# Fitting an antibody to a glyoxalase-like protein

A surface that mixes aromatic rings with charged groups asks two things of a binder. The rings offer close nonpolar packing, but covering them can strip water from nearby charges, which then need new partners. The site studied here, on a bacterial glyoxalase-like domain-containing protein, poses this problem for an antibody Fv.

The target: MPTHNQIDLVEFPVADDRGLRGARAFYESAFDWTFTDYGEYLDTSDSGTVAGFNAVADDHRQTMPMVVIYVDDLEAARSRVTDAGGTVLHDIYAFPGGRRFHFADPAGNELAVWSA

The starting antibody: VH: EVQLVESGAEVKKPGSSVKVSCKASGDSFKTHAISWVRQAPGQGLEWMGGIIPVLDTTNYAQKFQGRVTITADESTSTAYMELSSLRSEDTAVYYCARAKLYIYDRQVYPRYMDVWGQGTTVTVSS VL: QSALTQPASVSGSLGQSVTISCTGSSSDIGGYKFVSWYQQHPGKAPNLMIYDTNRASGVSNRFSGSKSGNTASLTISGLQAEDEADYYCSSYTDSKKFVFGGGTKLTVL

Structure prediction before any mutation:
């Protein structure tokens, strides 16, 4: 159950299927994580927060692990992010079950924000 | 190479039920959705419903809600579709098909059906 | 009563191009909804041809797909006799269900 203004998951970018299998083996060995396999995406809750490993190529792909924050109102959050000095990197786009946008915080970190 | 193999043809009487099986070869069963699509003689394709085995979730087309039950047995990599209260209009070829899963922000969904079973002919006649 | 509307039939001569349309409501086919196209020869199971704008493995580059607004299109160029088949569009809708178009019979003249 995601909570307004809280981190909901961390998304790790992975280049391809070989990288995905390598990441699985690494985190299983190093930290005893277990994974749910969705094919081109792995997730785990054994990290203490939901972590997703995403090998699907798309135009919104980030280059580093990315914190994803849930909000109740995505447009309001976008306005608050820009008013606070953040920069929108990928404006709101939709997927089945939700929408999200990406921003850079003032320190230059890329994050995403999503809503149902 | 992934294949979906369906159970054999069936002849049924009105009012009875039919259960068609769909066995997936290889490792893909847990990582995909399984859909059931039927085609009456001379007619188009009609999606009946599907299951995402890793989530144990099902969705049914409204037309079949209440008459269709779709299940999966992960240990045998087999999906099942059971259609009850059969009528002559249910005479059709019943296909199973798999679809890759995609994820955004923990929302899991299929997009398209890339591998199809050979089809199971079900004939309903008195 | 299909959620997606296709012409019942289209035809074209060998070597020409044809386009098959697929139209539906915004909730069924608009925006992010991905459209896929299936080819079915008589007596055979359907085969995936196009998903979004991508060709399925082994599909000739004569097949292409596009979408604008609530209408998706399948274009087949350089028509060959083997292209004579039924074609179905499909999408995964906002209600988390697949829908199919009514199908289009392609005749190669």
């Amino acid at each position: 159950m995601p909570t307004h203004n809280q981190i909901d998951l961390v998304e790790f970018p992975v280049a391809d299927d070989r990288g995905l299998r390598g990441a699985r083996a690494f985190y299983e060995s190093a930290f005893d994580w277990t994974f749910t396999d969705y094919g081109e995406y792995l997730d785990t809750s054994d990290s203490g927060t939901v972590a997703g490993f995403n090998a699907v190529a798309d135009d919104h792909r980030q280059t580093m692990p990315m914190v994803v924050i849930y909000v109740d109102d995505l447009e309001a959050a976008r306005s608050r992010v820009t008013d606070a000095g953040g920069t929108v990197l990928h404006d709101i786009y939709a997927f089945p079950g939700g929408r999200r946008f990406h921003f850079a915080d003032p320190a230059g970190n890329e994050l995403a924000v999503w809503s149902a | 190479e992934v294949q979906l193999v369906e159970s054999g043809a069936e002849v049924k009487k009105p009012g009875s039920s039919v259960k068609v099986s769909c066995k997936a070869s290889g490792d893909s069963f847990k990582t995909h959705a399984i859909s059931w699509v039927r085609q009456a003689p001379g007619q188009g394709l009609e999606w009946m419903g599907g299951i995402i085995p890793v989530l144990d979730t099902t969705n049914y087309a409204q037309k079949f809600q209440g008459r269709v039950t779709i299940t999966a047995d992960e240990s045998t990599s087999t999906a099942y579709m059971e259609l009850s209260s059969l009528r002559s209009e249910d005479t059709a070829v019943y296909y199973c098909a798999r679809a890759k899963l995609y994820i955004y922000d923990r929302q899991v969904y299929p997009r398209y059906m890339d591998v199809w079973g050979q089809g199971t002919t079900v004939t309903v006649s008195s | 009563q299909s959620a997606l509307t296709q012409p019942a039939s289209v035809s074209g001569s060998l070597g020409q191009s044809v386009t098959i349309s697929c139209t539906g409501s915004s909730s069924d086919i608009g925006g992010y909804k991905f459209v896929s196209w299936y080819q079915q020869h008589p007596g055979k199971a359907p085969n995936l041809m196009i998903y979004d704008t991508n060709r399925a493995s082994g599909v000739s580059n004569r097949f292409s797909g596009s979408k604008s607004g609530n209408t998706a299109s399948l274009t087949i160029s350089g028509l060959q006799a083997e292209d004579e088949a039924d074609y179905y569009c499909s999408s995964y809708t906002d209600s988390k269900k697949f829908v199919f178009g009514g199908g289009t019979k392609l005749t190669v003249l």

All structures and binding outcomes below come from computation, not measurement. Residues are numbered sequentially along each chain, without an antibody numbering scheme.

The heavy-chain CDR-H3 loop spans the site, from target Tyr38 and Tyr41 to target Phe95, Arg100 and Trp114. CDR-H1 and CDR-H2 also meet target Tyr38, while light-chain CDR-L1 rests against target Ala94 through Pro96. Each design adds one mutation to the running best, initially the starting antibody, and is compared with it.

## Design 1: heavy-chain I103F

Replacing heavy-chain Ile103 with phenylalanine gives a predicted loss. The isoleucine, in CDR-H3, nestles against target Tyr38 and Tyr41. A rigid ring may be too bulky for that space, though the mutant cannot be placed reliably enough to confirm a clash.

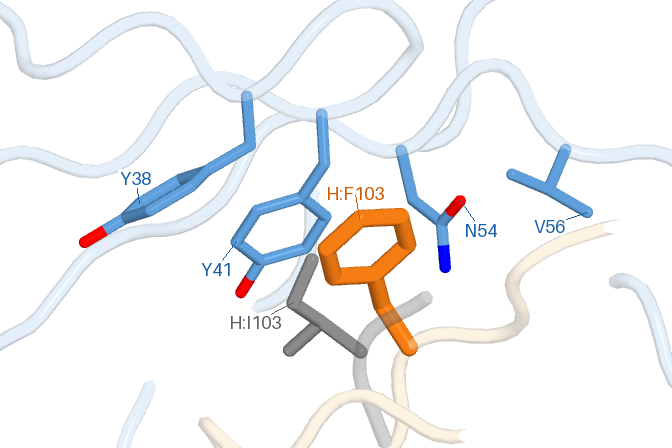
Heavy-chain I103F near target Tyr38 and Tyr41, with the old side chain in gray, the new one in orange and target residues in blue. These views use one predicted model apiece and draw its polar contacts as dashes; a bond that most other predictions lack is treated as absent in the text.

## Design 2: heavy-chain D105I

The CDR-H3 mutation D105I is expected to hurt. Heavy-chain Asp105 lies against target Phe95 and Trp114 and forms a salt bridge with target Arg100. Isoleucine has no charge to offer the arginine, a plausible cause of the loss, although its own position is uncertain.

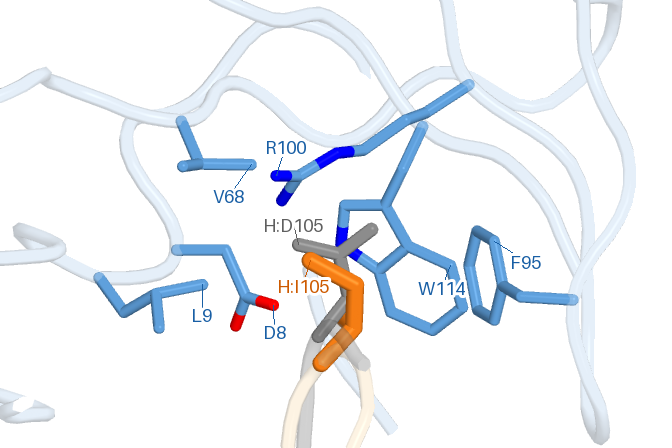
Heavy-chain D105I with target Phe95, Arg100 and Trp114.

## Design 3: heavy-chain D105H

Histidine at heavy-chain position 105 brings a large predicted loss. There is no trustworthy model of its contacts, but histidine is bulkier than aspartate and normally neutral or positive. Polarity alone is probably no substitute for an acid beside target Arg100.

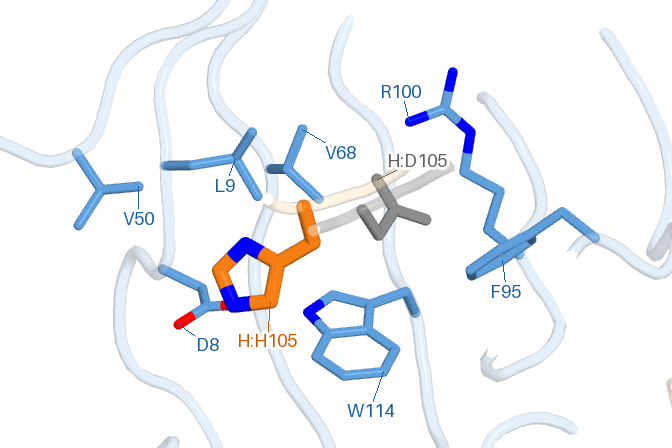
Heavy-chain D105H among target Asp8, Phe95, Arg100 and Trp114.

## Design 4: heavy-chain I103V

Trimming heavy-chain Ile103 to valine yields a predicted gain. Valine keeps the branched shape and still touches target Tyr38 and Tyr41 with one carbon fewer. Together with the phenylalanine result, this suggests a tight space that suits a compact side chain.

Elsewhere, the salt bridge from heavy-chain Lys100 to target Glu40 disappears, so the contacts alone do not explain the gain. I103V is carried forward in the running best.

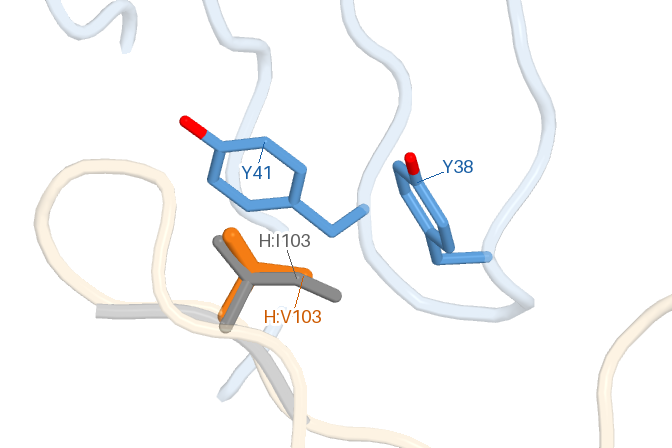
Heavy-chain I103V beside target Tyr38 and Tyr41.

## Design 5: heavy-chain L101Y

Changing heavy-chain Leu101 to tyrosine is expected to hurt badly. In the starting antibody, this CDR-H3 leucine is among the side chains gathered around target Tyr38. A longer aromatic group might crowd that cluster, but the mutant's geometry is too uncertain to say.

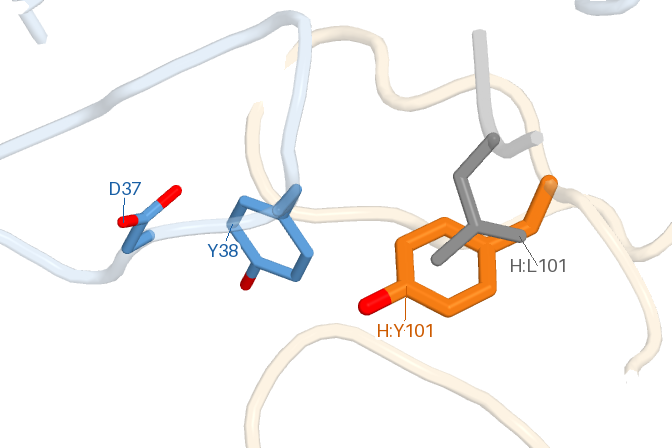
Heavy-chain L101Y with target Asp37 and Tyr38.

## Design 6: heavy-chain D105E

Lengthening heavy-chain Asp105 to glutamate leaves predicted binding about the same. In the running best, the aspartate pairs with target Arg100 but also sits near the like charge of target Glu11. Glutamate avoids that close approach, keeps the salt bridge and the packing against target Phe95 and Trp114, and reaches target Leu9.

Other contacts shift too. Heavy-chain Lys100 regains target Glu40, and heavy-chain Arg106 hydrogen-bonds to the backbone of target Asp8. Meanwhile, heavy-chain Gln107 leaves target Phe95 and Gly97, and light-chain Tyr92 leaves target Pro96. These changes may cancel out, and the running best keeps aspartate.

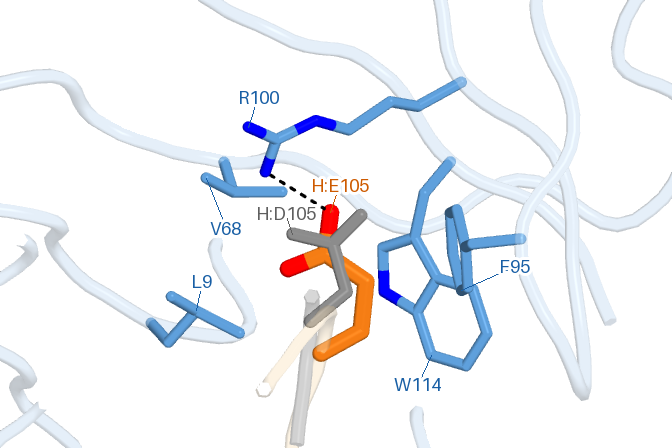
Heavy-chain D105E with target Leu9, Phe95, Arg100 and Trp114.

## Design 7: heavy-chain D105L

When heavy-chain Asp105 becomes leucine, a large predicted loss follows. Leucine touches target Leu9, Phe95, Arg100 and Trp114, just as glutamate does, but cannot form the salt bridge. Heavy-chain Gln107 also parts from target Phe95, and light-chain Tyr92 from target Pro96. The glutamate design gives up those same two contacts at no net cost, which points to the missing negative charge as the likely cause.

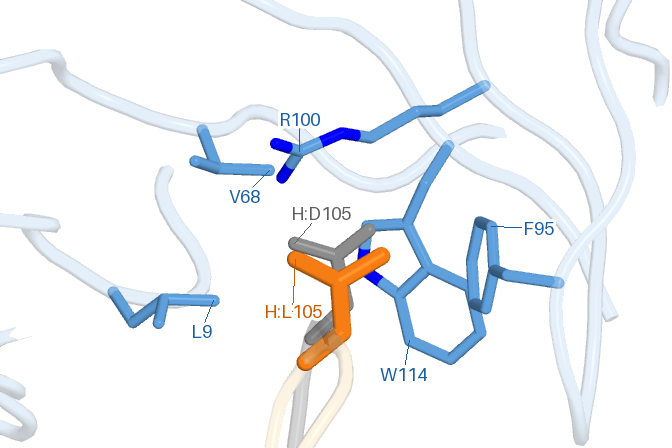
Heavy-chain D105L among target Leu9, Phe95, Arg100 and Trp114.

## Design 8: heavy-chain Q107L

Heavy-chain Q107L, also in CDR-H3, is expected neither to help nor to hurt. Glutamine lies against target Phe95 and Gly97, and leucine retains both while adding target Trp114. The amide seems dispensable, yet the extra nonpolar contact brings no clear benefit. Glutamine stays.

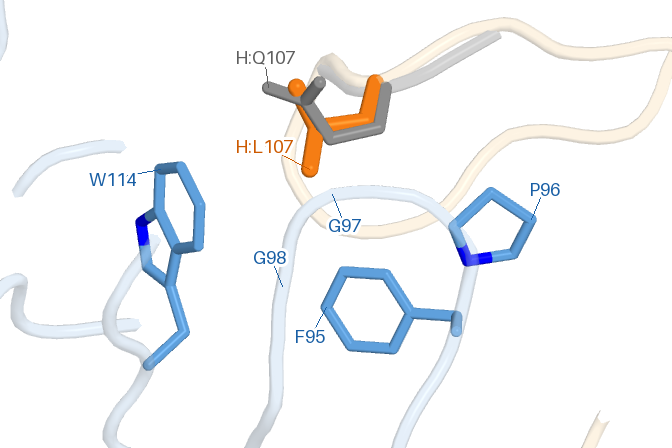
Heavy-chain Q107L near target Phe95, Gly97 and Trp114.

## Design 9: heavy-chain Y104W

Enlarging heavy-chain Tyr104 to tryptophan leads to a steep predicted loss. This CDR-H3 tyrosine hydrogen-bonds to target Asp58 and leans on target Tyr93, Phe95 and Arg100. The broader double ring may not fit among those neighbors, though without a dependable structure for the mutant this remains a guess.

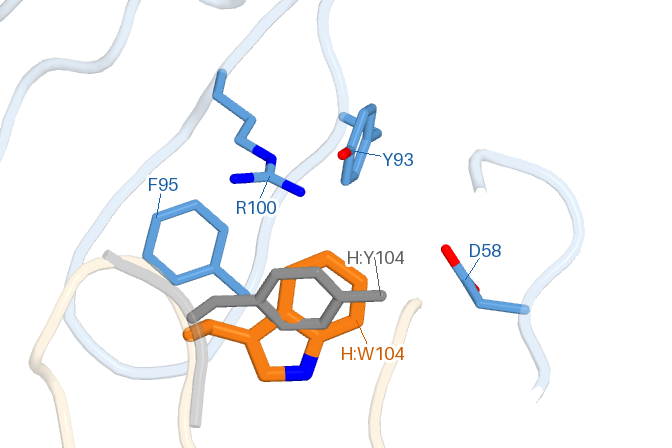
Heavy-chain Y104W with target Asp58, Tyr93, Phe95 and Arg100.

## Design 10: light-chain K96L

Swapping light-chain Lys96 for leucine makes little predicted difference. The lysine, in CDR-L3, only grazes target Gly97, whereas leucine settles against target Pro96. A nonpolar side chain suits a proline ring, but this contact may be too peripheral to matter. The mutation is not kept.

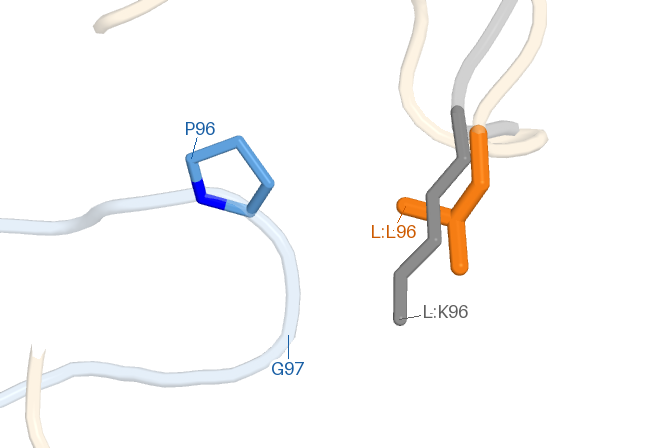
Light-chain K96L beside target Pro96 and Gly97.

## Design 11: heavy-chain D105P

Proline in place of heavy-chain Asp105 produces a large predicted loss. It touches target Leu9, Phe95 and Trp114 but no longer engages target Arg100. The hydrogen bond from heavy-chain Tyr104 to target Asp58 also goes, as do the contacts of heavy-chain Gln107 with target Phe95 and light-chain Tyr92 with target Pro96. Losing the acid probably matters most, and proline's constrained backbone may disturb the loop as well.

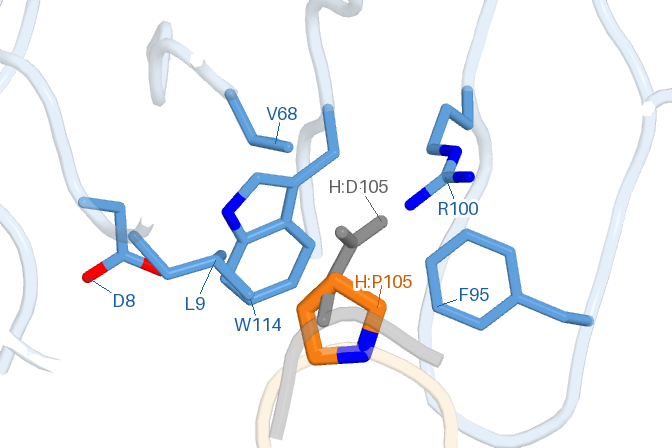
Heavy-chain D105P among target Leu9, Phe95, Arg100 and Trp114.

## Design 12: heavy-chain V108W

Putting tryptophan in place of heavy-chain Val108 is expected to hurt severely. The valine, in CDR-H3, sits against the ring of target Tyr38. Several other antibody side chains share that ring, so there may be little room for so large a group. Where the tryptophan would lie is unclear.

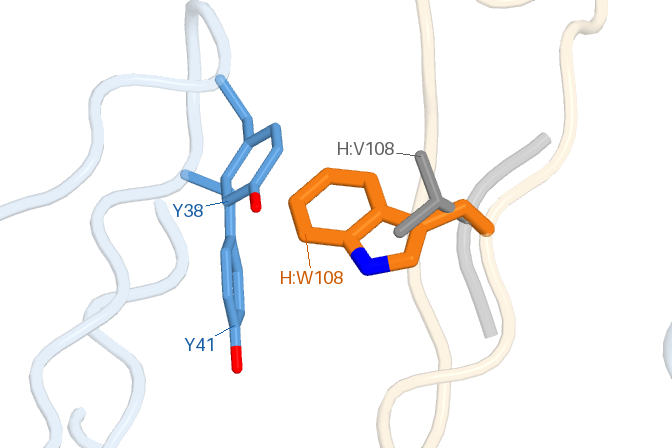
Heavy-chain V108W near target Tyr38 and Tyr41.

## Design 13: heavy-chain V108A

Shrinking heavy-chain Val108 to alanine results in a large predicted loss. Alanine still reaches target Tyr38, but heavy-chain Leu101 slips off that ring and heavy-chain Thr31 loses target Gly39. Valine's two extra carbons may support the surrounding packing. With both a larger and a smaller residue faring poorly, this position appears to need a close match in size.

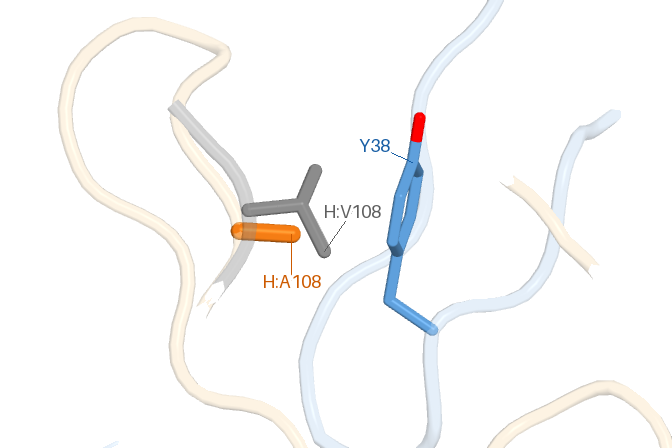
Heavy-chain V108A beside target Tyr38.

## Design 14: light-chain Y32G

Removing the side chain of light-chain Tyr32 with Y32G is expected to hurt. This CDR-L1 tyrosine covers target Ala94, Phe95 and Pro96, which glycine only brushes, and light-chain Tyr92 also loses its contact with target Pro96. Aromatic rings pack well against proline, so the missing ring surface is a likely explanation.

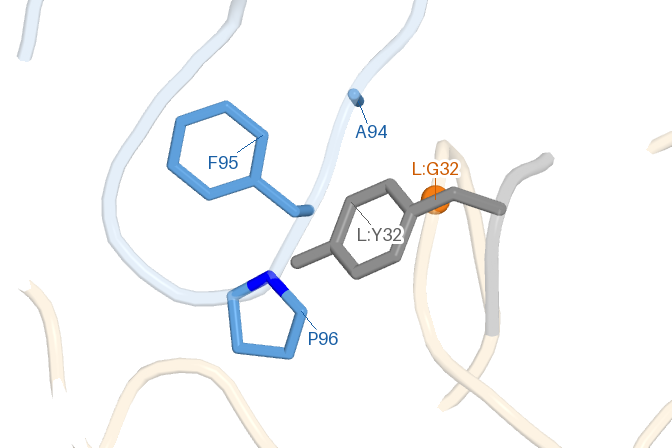
Light-chain Y32G with target Ala94, Phe95 and Pro96.

## Design 15: heavy-chain Y109R

Exchanging heavy-chain Tyr109 for arginine causes a large predicted loss. In the running best, this CDR-H3 tyrosine meets both target Phe95 and Pro96, while arginine keeps only the proline. Heavy-chain Gln107 also loses target Phe95, and light-chain Tyr92 loses target Pro96.

New contacts do appear: heavy-chain Tyr102 and light-chain Phe34 reach target Pro96, and heavy-chain Tyr104 hydrogen-bonds to target Tyr93. They do not make up the difference, perhaps because a flexible, charged side chain covers this nonpolar patch less well than a ring.

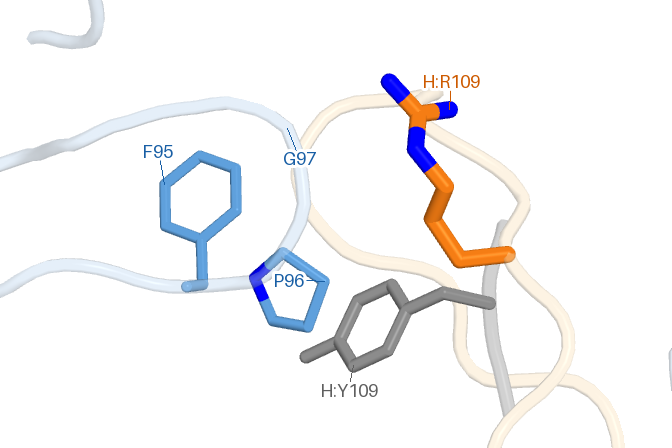
Heavy-chain Y109R near target Phe95, Pro96 and Gly97.

## Design 16: heavy-chain Y104L

Leucine in place of heavy-chain Tyr104 is expected to help. It stays against target Phe95 and Arg100 while giving up target Tyr93 and the hydrogen bond to target Asp58, so no new contact accounts for the gain.

Leucine fares better here than tyrosine, and tyrosine far better than tryptophan, which suggests that a smaller nonpolar group fits more comfortably. The lost hydrogen bond may be worth little, since water can satisfy an exposed aspartate too. Y104L joins I103V in the running best.

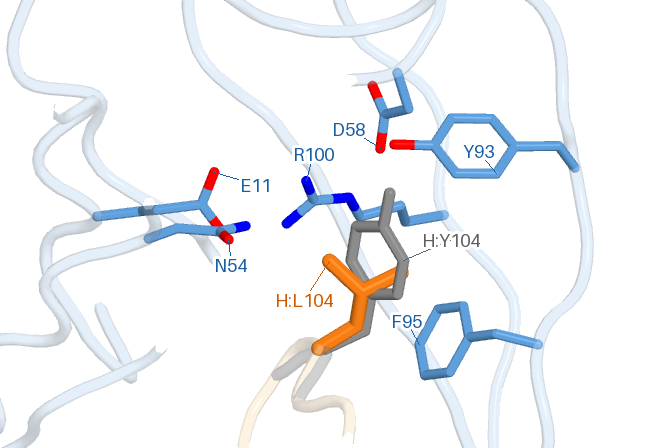
Heavy-chain Y104L with target Asp58, Tyr93, Phe95 and Arg100.

## Design 17: heavy-chain L101V

Shortening heavy-chain Leu101 to valine gives a predicted loss. In the running best, leucine only skims target Tyr38, and valine makes fuller contact with it. Heavy-chain Thr31 gains a hydrogen bond to the backbone of target Asp37, while heavy-chain Tyr102 and Tyr109 reach target Pro96 and Gly97, respectively.

In exchange, heavy-chain Thr31 leaves target Gly39, heavy-chain Leu55 leaves target Tyr38, and heavy-chain Tyr102 leaves target Val56. These mixed changes do not clearly explain the result. Since tyrosine also fares poorly here, leucine may serve to position its neighbors, and it is retained.

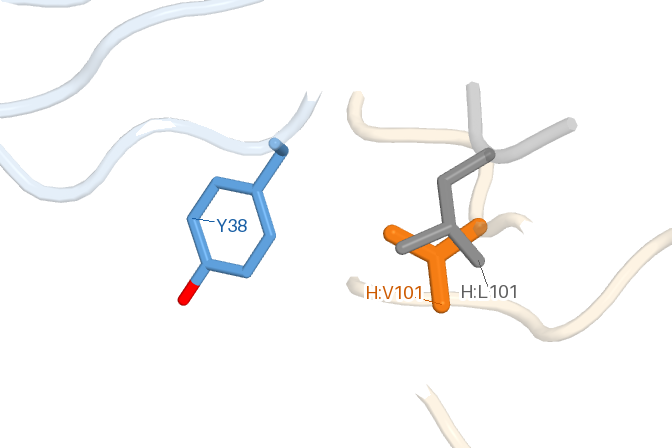
Heavy-chain L101V beside target Tyr38.

## The final design: heavy-chain I103V/Y104L

The best design overall carries heavy-chain I103V/Y104L with an unchanged light chain. It shows a large predicted gain over the starting antibody, and its interface is modelled with moderate confidence.

The final sequence: VH: EVQLVESGAEVKKPGSSVKVSCKASGDSFKTHAISWVRQAPGQGLEWMGGIIPVLDTTNYAQKFQGRVTITADESTSTAYMELSSLRSEDTAVYYCARAKLYVLDRQVYPRYMDVWGQGTTVTVSS VL: QSALTQPASVSGSLGQSVTISCTGSSSDIGGYKFVSWYQQHPGKAPNLMIYDTNRASGVSNRFSGSKSGNTASLTISGLQAEDEADYYCSSYTDSKKFVFGGGTKLTVL

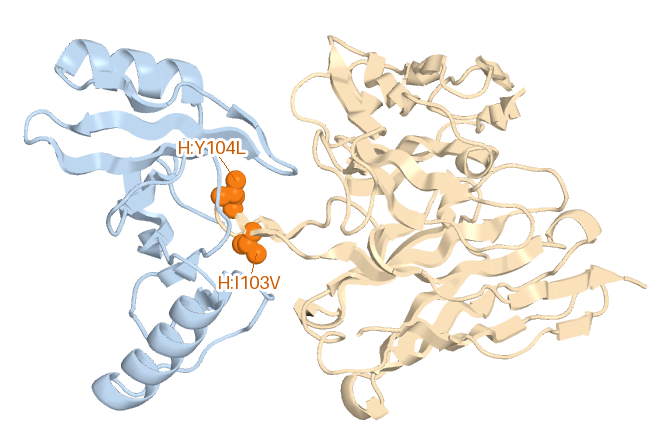
The whole final complex, with the target in pale blue, the antibody in pale orange and the side chains of heavy-chain I103V/Y104L as orange spheres.

## What this target wants from a binder

The predictions favor an acid at heavy-chain position 105, paired with target Arg100 beside target Phe95 and Trp114. Aspartate and glutamate serve about equally, while isoleucine, leucine, histidine and proline are all expected to hurt. The final model also pairs heavy-chain Lys100 with target Glu40 and heavy-chain Arg106 with target Asp8, though no mutation tests those salt bridges directly.

Around target Tyr38, the predictions favor closely sized aliphatic side chains: valine at heavy-chain positions 103 and 108, and leucine at 101. Leucine is also preferred at heavy-chain position 104, against target Phe95 and Arg100. The rings worth keeping are heavy-chain Tyr109 and light-chain Tyr32, which cover target Phe95 and Pro96. Heavy-chain position 107 and light-chain position 96 accept leucine without a predicted benefit.

The changes to avoid are larger aromatic groups at heavy-chain positions 101, 103, 104 and 108, smaller side chains at 101 and 108, removal of either of those two tyrosine rings, and loss of the negative charge facing target Arg100.